# Design review: a minibinder for a DUF6714 family protein

The target is a DUF6714 family protein from Ralstonia solanacearum.

Target sequence: MEASFDMPAIDALSVAKEIRAAFGARCRPSRAIASSELTEDELAALDEIMALDWRETNASRWEKLADVVSWLSPEGFCYYLPGILISTLEEQCPNLIAACSVLFMLDRTPTIEMWDEFFLERWSRFTVGELEVIATWINWISEEGGAALDDVSLTRALLNIDLLMTLSKKDRG

Starting binder, the first "current lead": MRIRDISRQEPFIPVFIAIVRYENGLGTADDVYDAIMRALRKAKNSGDEDSYEELLELLEELREELQ

Co-folded model of the target and the binder:
């Protein structure tokens, strides 16, 4: 007979709905110029993603174009992130490589002074509300398992989300 | 190759992606090699000596694993 999960299990579709609500106010970025050192093929891949609203992306797109995550401008990264998260939730693929690269960014020493400029410029742009749903998503990833990063890495990711929320609250205060 | 031991700095993101693809059977060891070589060039051009040295260590680990 089936055994229940420990309650309450995180409902993927509820989290996707929360993400759509939290990120819904973001404006599609103007042309987010990646580094001038991108090749023609890299620019074409970036253009494929930027031709889409984040709501139009899906797991198949992100699997093909996972490298684009690190080529987006800070504003572009924040705009397209919900597309990656929702793709994992709605298509039940917590191991999506684009999502693993997001977790890789977050899996760093939880000491603000050690964050590189790349990380700070992108992750400092999120609101507390956005960070809260990202944390919920990380907890869902942890429940599902199968991601490339282990539980220690997911715990460090959550610690860095907490630090980012603290920074966001200080900036308002 | 241990993903946990890889620096989480920006030059390593493409290397991480290539390694995950390789381990999942979706990419090749040559793809990992190419990602490391591109990251080495970027680290050298930016003067990021710590990343450059770590990338050289990853390259040696890859060579040892392919034996």
């Amino acid at each position: 007979m089936e055994a229940s999960f420990d309650m309450p299990a995180i409902d993927a579709l509820s989290v996707a709905k929360e993400i759509r609500a939290a990120f819904g106010a973001r404006c599609r970025p103007s042309r987010a110029i990646a580094s001038s050192e991108l090749t023609e093929d890299e620019l074409a891949a970036l253009d494929e993603i930027m031709a889409l609203d984040w709501r139009e992306t899906n797991a198949s797109r992100w699997e093909k174009l996972a490298d684009v995550v690190s080529w987006l401008s800070p504003e572009g990264f924040c705009y397209y992130l919900p597309g990656i998260l929702i793709s994992t939730l709605e298509e039940q693929c917590p191991n999506l490589i684009a999502a693993c690269s997001v977790l890789f960014m977050l899996d760093r020493t939880p000491t603000i002074e050690m964050w590189d400029e790349f990380f700070l410029e992108r992750w400092s742009r999120f609101t507390v509300g956005e960070l809260e749903v990202i944390a919920t998503w990380i907890n869902w990833i942890s429940e599902e398992g199968g991601a490339a990063l282990d539980d220690v890495s997911l715990t460090r990711a959550l610690l860095n989300i907490d630090l980012l929320m603290t920074l966001s609250k200080k900036d308002r205060g | 190759m241990r993903i946990r031991d890889i620096s989480r700095q920006e030059p390593f993101i493409p290397v991480f992606i290539a390694i995950v693809r390789y381990e999942n059977g979706l990419g090749t060891a040559d793809d990992v090699y190419d990602a490391i070589m591109r990251a080495l060039r970027k680290a050298k051009n930016s003067g990021d000596e710590d990343s450059y040295e770590e990338l050289l260590e990853l390259l040696e680990e890859l060579r040892e694993e392919l034996q």

The structures and binding outcomes discussed here were computed, not measured.

1. The first variant put tyrosine in place of Arg8, leucine in place of Phe12 and isoleucine in place of Arg21, all on the binder. It ranked far lower than the starting design, which stayed the current lead. Arg8, in the loop before helix 1, had formed a salt bridge with the target's Asp107, and Arg21, on helix 1, one with the target's Asp67. Phe12 had packed against the target's Phe104. The variant had no reliable predicted pose, so its new contacts are unknown. Losing two positive charges beside acidic residues probably hurt, though the three changes were not separated.

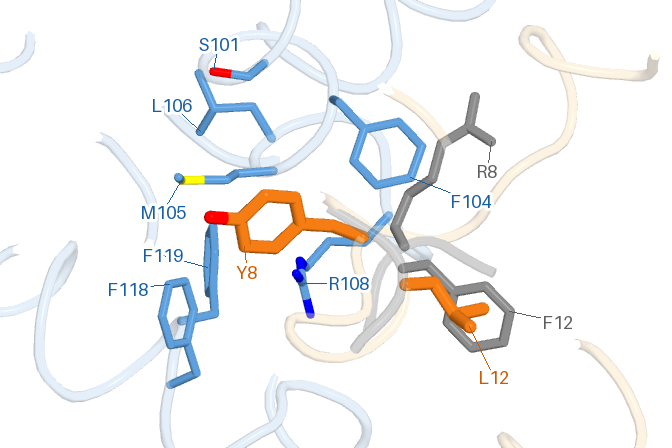
Tyrosine in place of Arg8 and leucine in place of Phe12, laid onto the earlier pose near target residues Phe104, Met105 and Arg108; old side chains are gray, new ones orange and target residues blue. Dashes in these pictures mark polar contacts in a single prediction; a bond that most other predictions lack is treated as absent in the text.

2. The next variant made one change, alanine in place of Ser7 in the same binder loop. The predicted loss was large, and the lead was unchanged. Ser7 had made only a marginal contact with the target's Phe104, and the variant's placement on the target could not be predicted with confidence. The contacts do not explain so large an effect from so small a change.

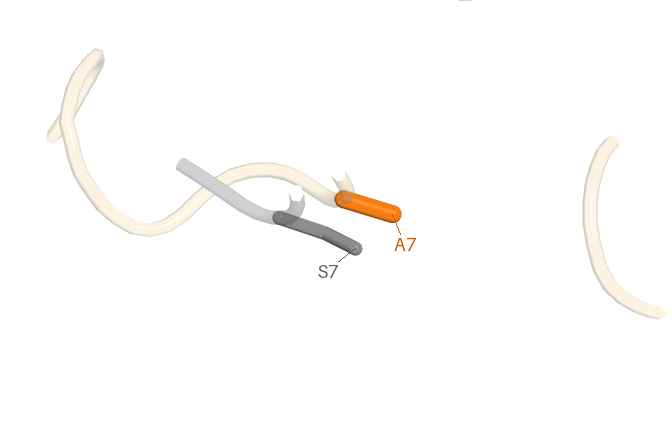
Alanine in place of Ser7, with no target residue close enough to be drawn.

3. This variant combined proline in place of Arg8, threonine in place of Gln9 and leucine in place of Ile13. It was computed to be unfavorable, and the current lead stood. Pro8 lost Arg8's salt bridge with the target's Asp107 but kept the backbone hydrogen bond to Arg108. Thr9 had only a slight contact with Asp116, where Gln9 had packed. Leu13, on helix 1, kept its predecessor's neighbors, Ser70, Phe104, Met105 and Phe118, and added Val69 and Ser101. Glu10's backbone hydrogen bond to Asp116 disappeared. The lost polar contacts may have outweighed the added packing.

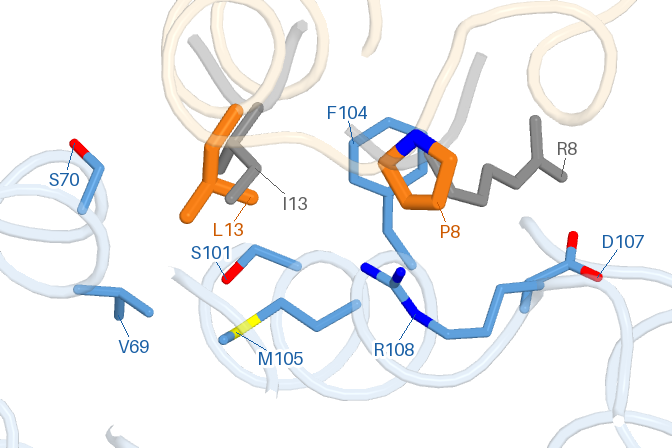
Proline in place of Arg8 and leucine in place of Ile13, near target residues Ser70, Phe104, Met105 and Asp107.

4. Here asparagine replaced Arg4, isoleucine replaced Gln9 and leucine replaced Glu10. The variant was predicted to destabilize the complex strongly and was not carried forward. In the lead, Arg4 had formed a salt bridge with the target's Asp150, Gln9 had packed on Asp116, and Glu10 had packed on Phe118 while its backbone bonded to Asp116. No dependable pose emerged for the variant. Replacing polar side chains with greasy ones beside Asp116 was a plausible cause, but the group cannot be untangled.

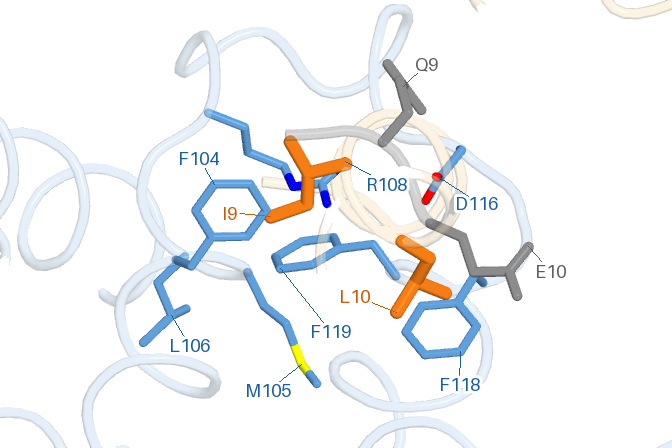
Isoleucine in place of Gln9 and leucine in place of Glu10, laid onto the earlier pose near target residues Phe104, Asp116 and Phe118.

5. Four changes came together: glutamine in place of Arg4, valine in place of Glu10, valine in place of Ile13 and arginine in place of Ile17. The predicted effect was strongly negative, leaving the lead as it was. Ile17, on helix 1, had packed among the target's Ala66, Asp67, Ile97 and Ser101, and Ile13 around Phe104 and its neighbors. The model could not settle on a binding arrangement. A charged arginine probably suited the greasy part of Ile17's pocket poorly, but its share of the loss is unknown.

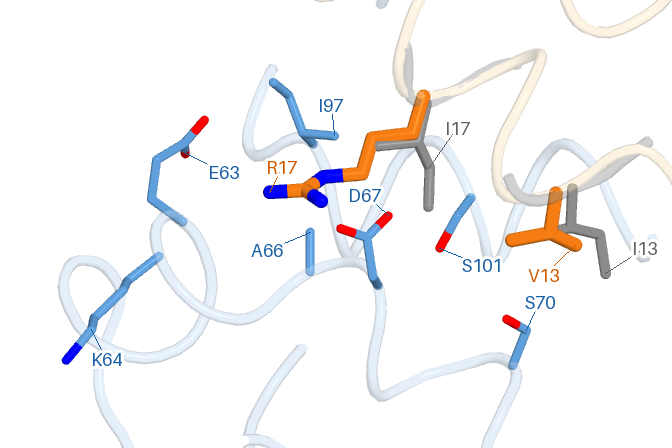
Valine in place of Ile13 and arginine in place of Ile17, laid onto the earlier pose near target residues Ala66, Asp67, Ile97 and Ser101.

6. The next variant placed phenylalanine at Glu10, tryptophan at Phe16 and alanine at Ile17. It ranked far lower, so the starting design remained the current lead. Phe16, on helix 1, had packed on the target's Cys100, Ser101, Phe104 and Leu149, next to Ile17's site. With no trustworthy pose, the new contacts cannot be read. One larger and one smaller side chain may have upset the fit between the helices, but no single change can be blamed.

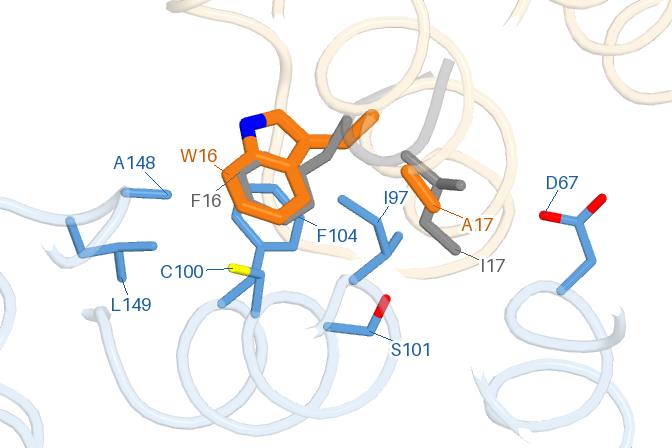
Tryptophan in place of Phe16 and alanine in place of Ile17, near target residues Asp67, Ile97, Cys100 and Phe104.

7. Alanine in place of Val20, on helix 1, was the only change in this variant. It gave a predicted gain and became the current lead. Val20 had packed on the target's Ile97 and Ala148; Ala20 kept only the contact with Ile97. The contacts do not explain the improvement, since the smaller side chain touched less of the target.

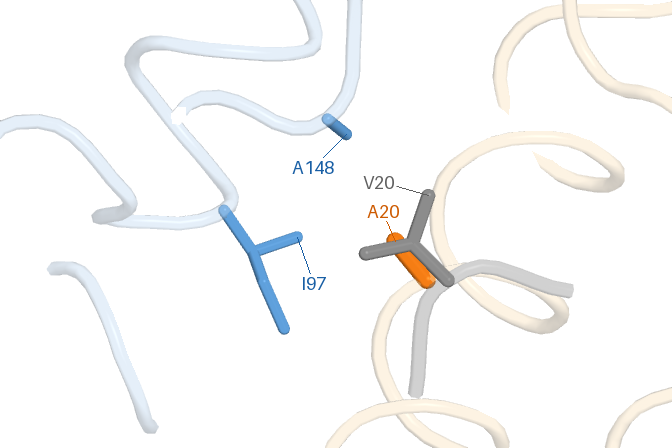
Alanine in place of Val20, near target residues Ile97 and Ala148.

8. Arginine in place of Ile13, glutamine in place of Phe16 and phenylalanine in place of Leu26 were tried on the new lead. The result was computed to be very unfavorable, and Ala20 was retained without these additions. Ile13 and Phe16 had both packed on the target's Phe104, while Leu26, in the loop after helix 1, had lightly met Glu63 and Ile97. The variant's pose was too uncertain to interpret. Polar or charged groups in the greasy center around Phe104 were a likely problem.

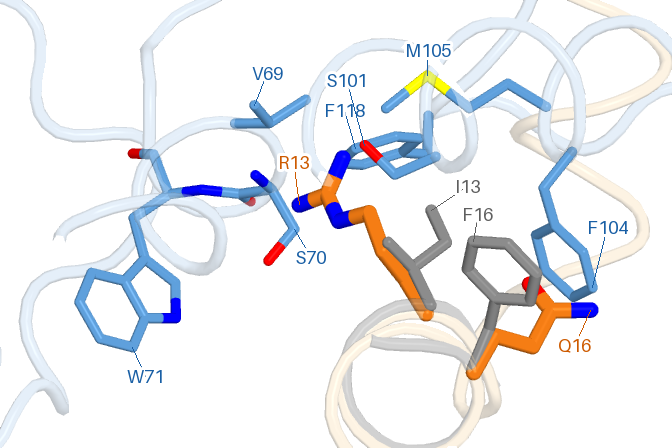
Arginine in place of Ile13 and glutamine in place of Phe16, laid onto the earlier pose near target residues Ser70, Phe104, Met105 and Phe118.

9. This variant joined proline in place of Arg8, leucine in place of Ile13 and lysine in place of Arg21. It ranked higher and replaced the current lead. Pro8 lost the salt bridge with the target's Asp107 but packed on Phe104 and kept the backbone hydrogen bond to Arg108. Leu13 added Ser101 to its contacts, and Lys21 kept the salt bridge with Asp67. Elsewhere, Pro14 packed on Ser70, Asn24 on Ile97, and Arg38 formed a salt bridge with Glu42. These added contacts may have offset the lost one. The first two changes had lost earlier alongside Thr9, but in a different background.

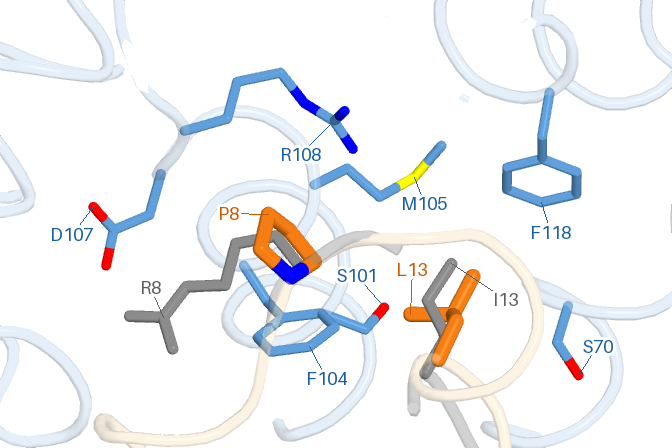
Proline in place of Arg8 and leucine in place of Ile13, near target residues Ser70, Phe104, Asp107 and Arg108.

10. Threonine in place of Pro8, glutamine in place of Glu10, methionine in place of Leu13 and leucine in place of Phe16 made up the next variant. A large predicted loss followed, and the lead held. Pro8, Leu13 and Phe16 had all packed on the target's Phe104, and Glu10 on Phe118. No credible pose was available to show what replaced those contacts. Changing three neighbors of Phe104 at once probably disturbed the packing there.

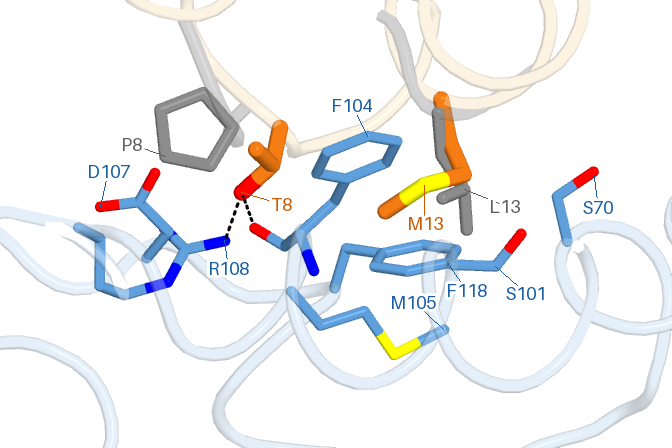
Threonine in place of Pro8 and methionine in place of Leu13, near target residues Ser70, Phe104, Met105 and Arg108.

11. Leucine replaced both Phe16 and Ile17, and lysine replaced Arg38 on helix 2. The variant ranked far lower than the current lead and was dropped. Phe16 had packed on the target's Cys100, Ser101 and Phe104, Ile17 on Ala66, Asp67 and Ser101, and Arg38 had bridged to Glu42. The binding pose became unclear. Both leucines were greasy, so shape may have mattered more than polarity, though the contacts cannot confirm it.

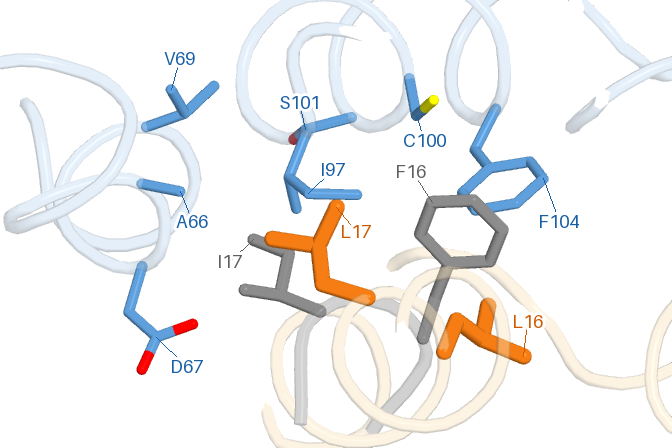
Leucine in place of Phe16 and of Ile17, near target residues Ala66, Asp67, Cys100 and Phe104.

12. The following variant carried alanine in place of Glu10, isoleucine in place of Leu13, glutamine in place of Lys21 and alanine in place of Leu26. It was predicted to destabilize the complex by a wide margin, and the lead did not change. Gln21 packed on the target's Ile97 but lost Lys21's salt bridge with Asp67. Ile13 lost contact with Ser101, Ala26 lost Glu63, and position 10 lost its backbone hydrogen bond to Asp116. Lys42 took over the salt bridge with Glu42 from Arg38. Losing the charge pair at Asp67 probably contributed, among several losses.

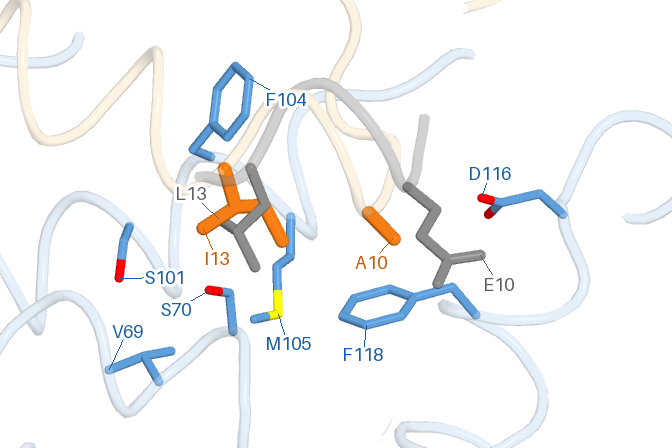
Alanine in place of Glu10 and isoleucine in place of Leu13, near target residues Ser70, Phe104, Asp116 and Phe118.

13. Histidine in place of Gln9, threonine in place of Glu10 and tryptophan in place of Asn24 formed the next variant. The computed effect was strongly negative, so the lead stayed put. Gln9 had packed on the target's Asp116, and Asn24, near the end of helix 1, on Ile97. The prediction offered no firm pose. Tryptophan's bulk may have been hard to fit near Ile97, but the other two changes could equally have been responsible.

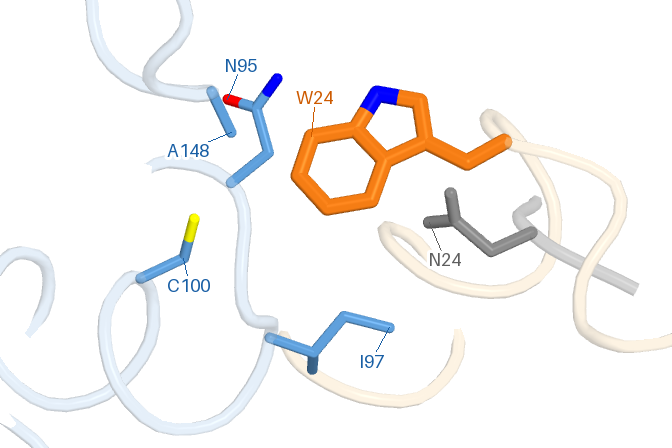
Tryptophan in place of Asn24, near target residues Asn95, Ile97, Cys100 and Ala148.

14. Asparagine in place of both Arg2 and Arg4, with arginine in place of Asn24, came next. This variant was computed to be favorable and became the current lead. Position 2 touched nothing on the target before or after. Asn4 gave up the salt bridge with Asp150 and only grazed Ala148. Arg24 formed a salt bridge with Glu63, a side-chain hydrogen bond to the backbone of Asn95, and packed on Ile97. Gln9 also gained a hydrogen bond to Arg108. The new charge pair at Glu63 likely helped, but it was not tested alone.

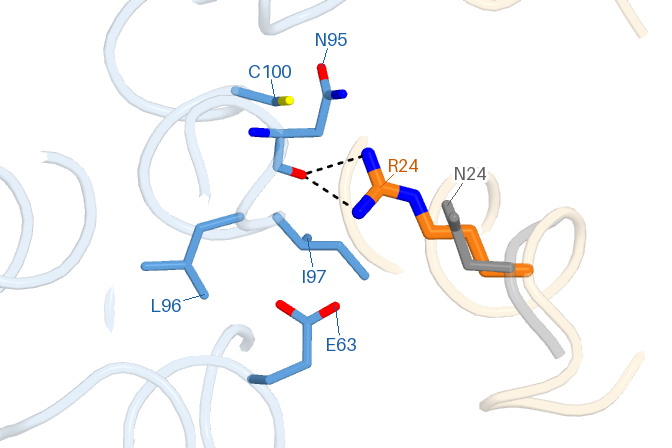
Arginine in place of Asn24, near target residues Glu63, Asn95, Leu96 and Ile97.

15. Four changes were made: isoleucine in place of Ser7, aspartate in place of Pro8, leucine in place of Ala20 and lysine in place of Arg38. The variant ranked lower, and the lead was kept. Asp8 lost Pro8's contacts with the target's Phe104 and Arg108 and sat close to Asp116, where two negative charges would be expected to repel. Leu20 packed on Ile97 and Cys100, and Lys38 kept the salt bridge with Glu42. Asn4 gained side-chain hydrogen bonds to the backbones of Phe104 and Asp107, while Ile6 lost its packing on Phe104.

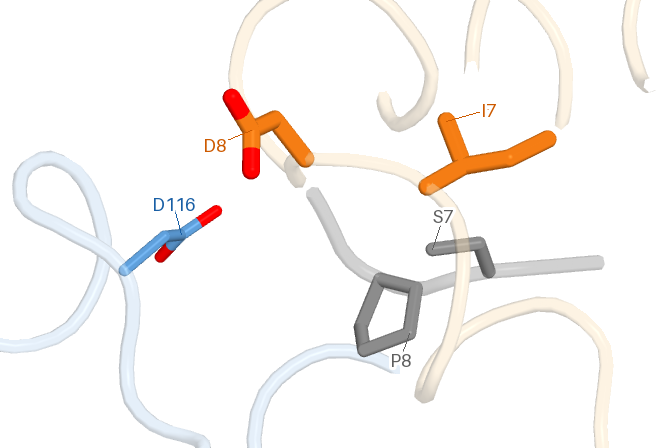
Isoleucine in place of Ser7 and aspartate in place of Pro8, with the old binder laid onto the new pose near target residue Asp116.

16. Alanine in place of Phe16 was tested by itself. It brought a large predicted loss, and Phe16 remained in the lead. The aromatic ring had packed on the target's Cys100, Ser101 and Phe104; Ala16 reached only Phe104. Ile3 gained packing on Phe104, Asn4 on Leu149 and Arg24 on Asn95, but Gln9 lost its hydrogen bond to Arg108. The small alanine probably left too little packing in this background.

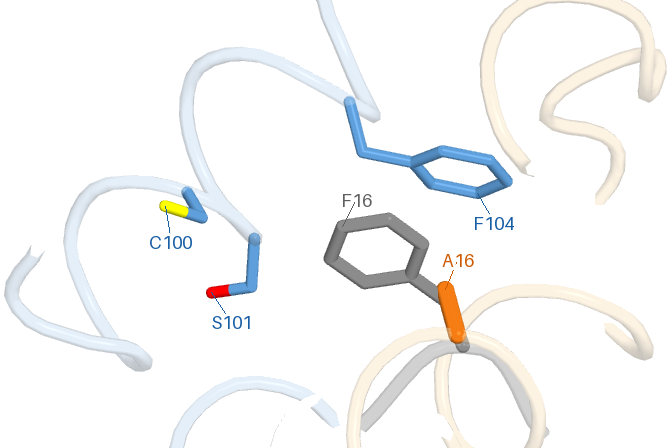
Alanine in place of Phe16, near target residues Cys100, Ser101 and Phe104.

17. The same alanine in place of Phe16 returned with leucine in place of Ala20, tryptophan in place of Tyr22 and glutamate in place of Met37. This variant ranked higher and became the current lead. Ala16 again touched only the target's Phe104, and Leu20 packed on Ile97. Neither Trp22 nor Glu37 touched the target. Ile3 gained packing on Phe104 and Leu149, and Asn4 a side-chain hydrogen bond to the backbone of Ala148. Leu20 may have restored some of the bulk lost at position 16, but the three companion changes were not separated.

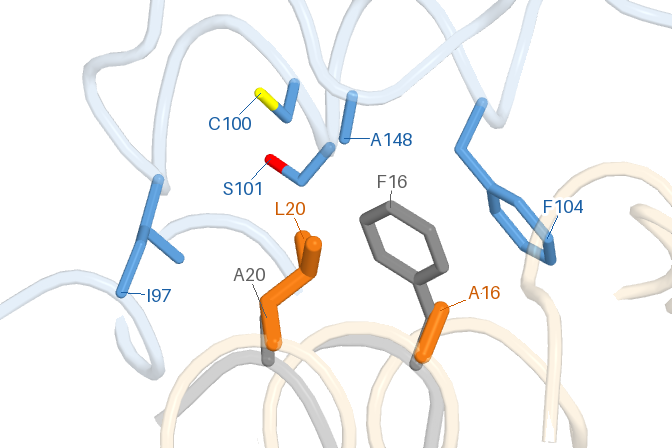
Alanine in place of Phe16 and leucine in place of Ala20, near target residues Ile97, Cys100, Phe104 and Ala148.

This last variant was the overall best, ranking far above the starting design in the predictions.

Final binder: MNINDISPQEPFLPVAIAILKWERGLGTADDVYDAIERALRKAKNSGDEDSYEELLELLEELREELQ

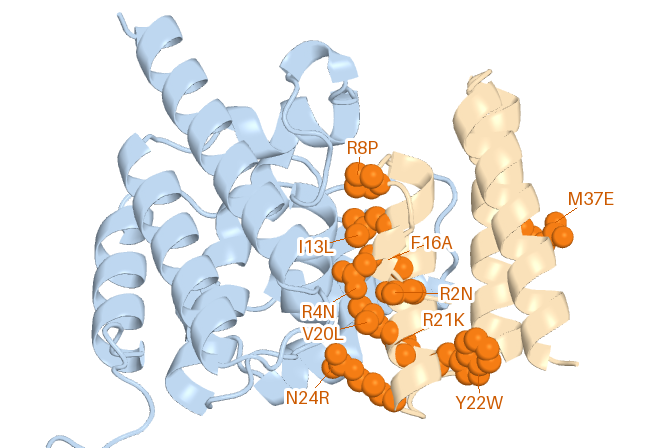
The whole final complex, with the target in pale blue, the binder in pale orange and side chains that differ from the start shown as orange spheres.

What this target wants from a binder, as far as the predictions show, is a greasy helix face bordered by well-placed charges. The center is the target's Phe104, met in the final model by Ile3, Ile6, Pro8, Phe12, Leu13 and Ala16. The predictions favored leucine at position 13 and isoleucine at position 17; arginine at either appeared only in variants with large losses. Position 16 depended on its surroundings: alanine lost heavily alone but belonged to the best combination, with leucine at position 20.

Around this center, a positive side chain at position 21 suited Asp67, arginine at position 24 suited Glu63, and arginine or lysine at position 38 could pair with Glu42. Near Asp116, Gln9 and Glu10 were best kept, since every replacement tried there fell in a losing group, although the contacts do not show why Glu10's own side chain mattered. Proline worked at position 8 in the later designs, while aspartate there risked repulsion. Ser7 also deserved caution, as even alanine brought a large, unexplained loss. Most of these lessons come from combined changes, so they are better treated as starting preferences than as fixed rules.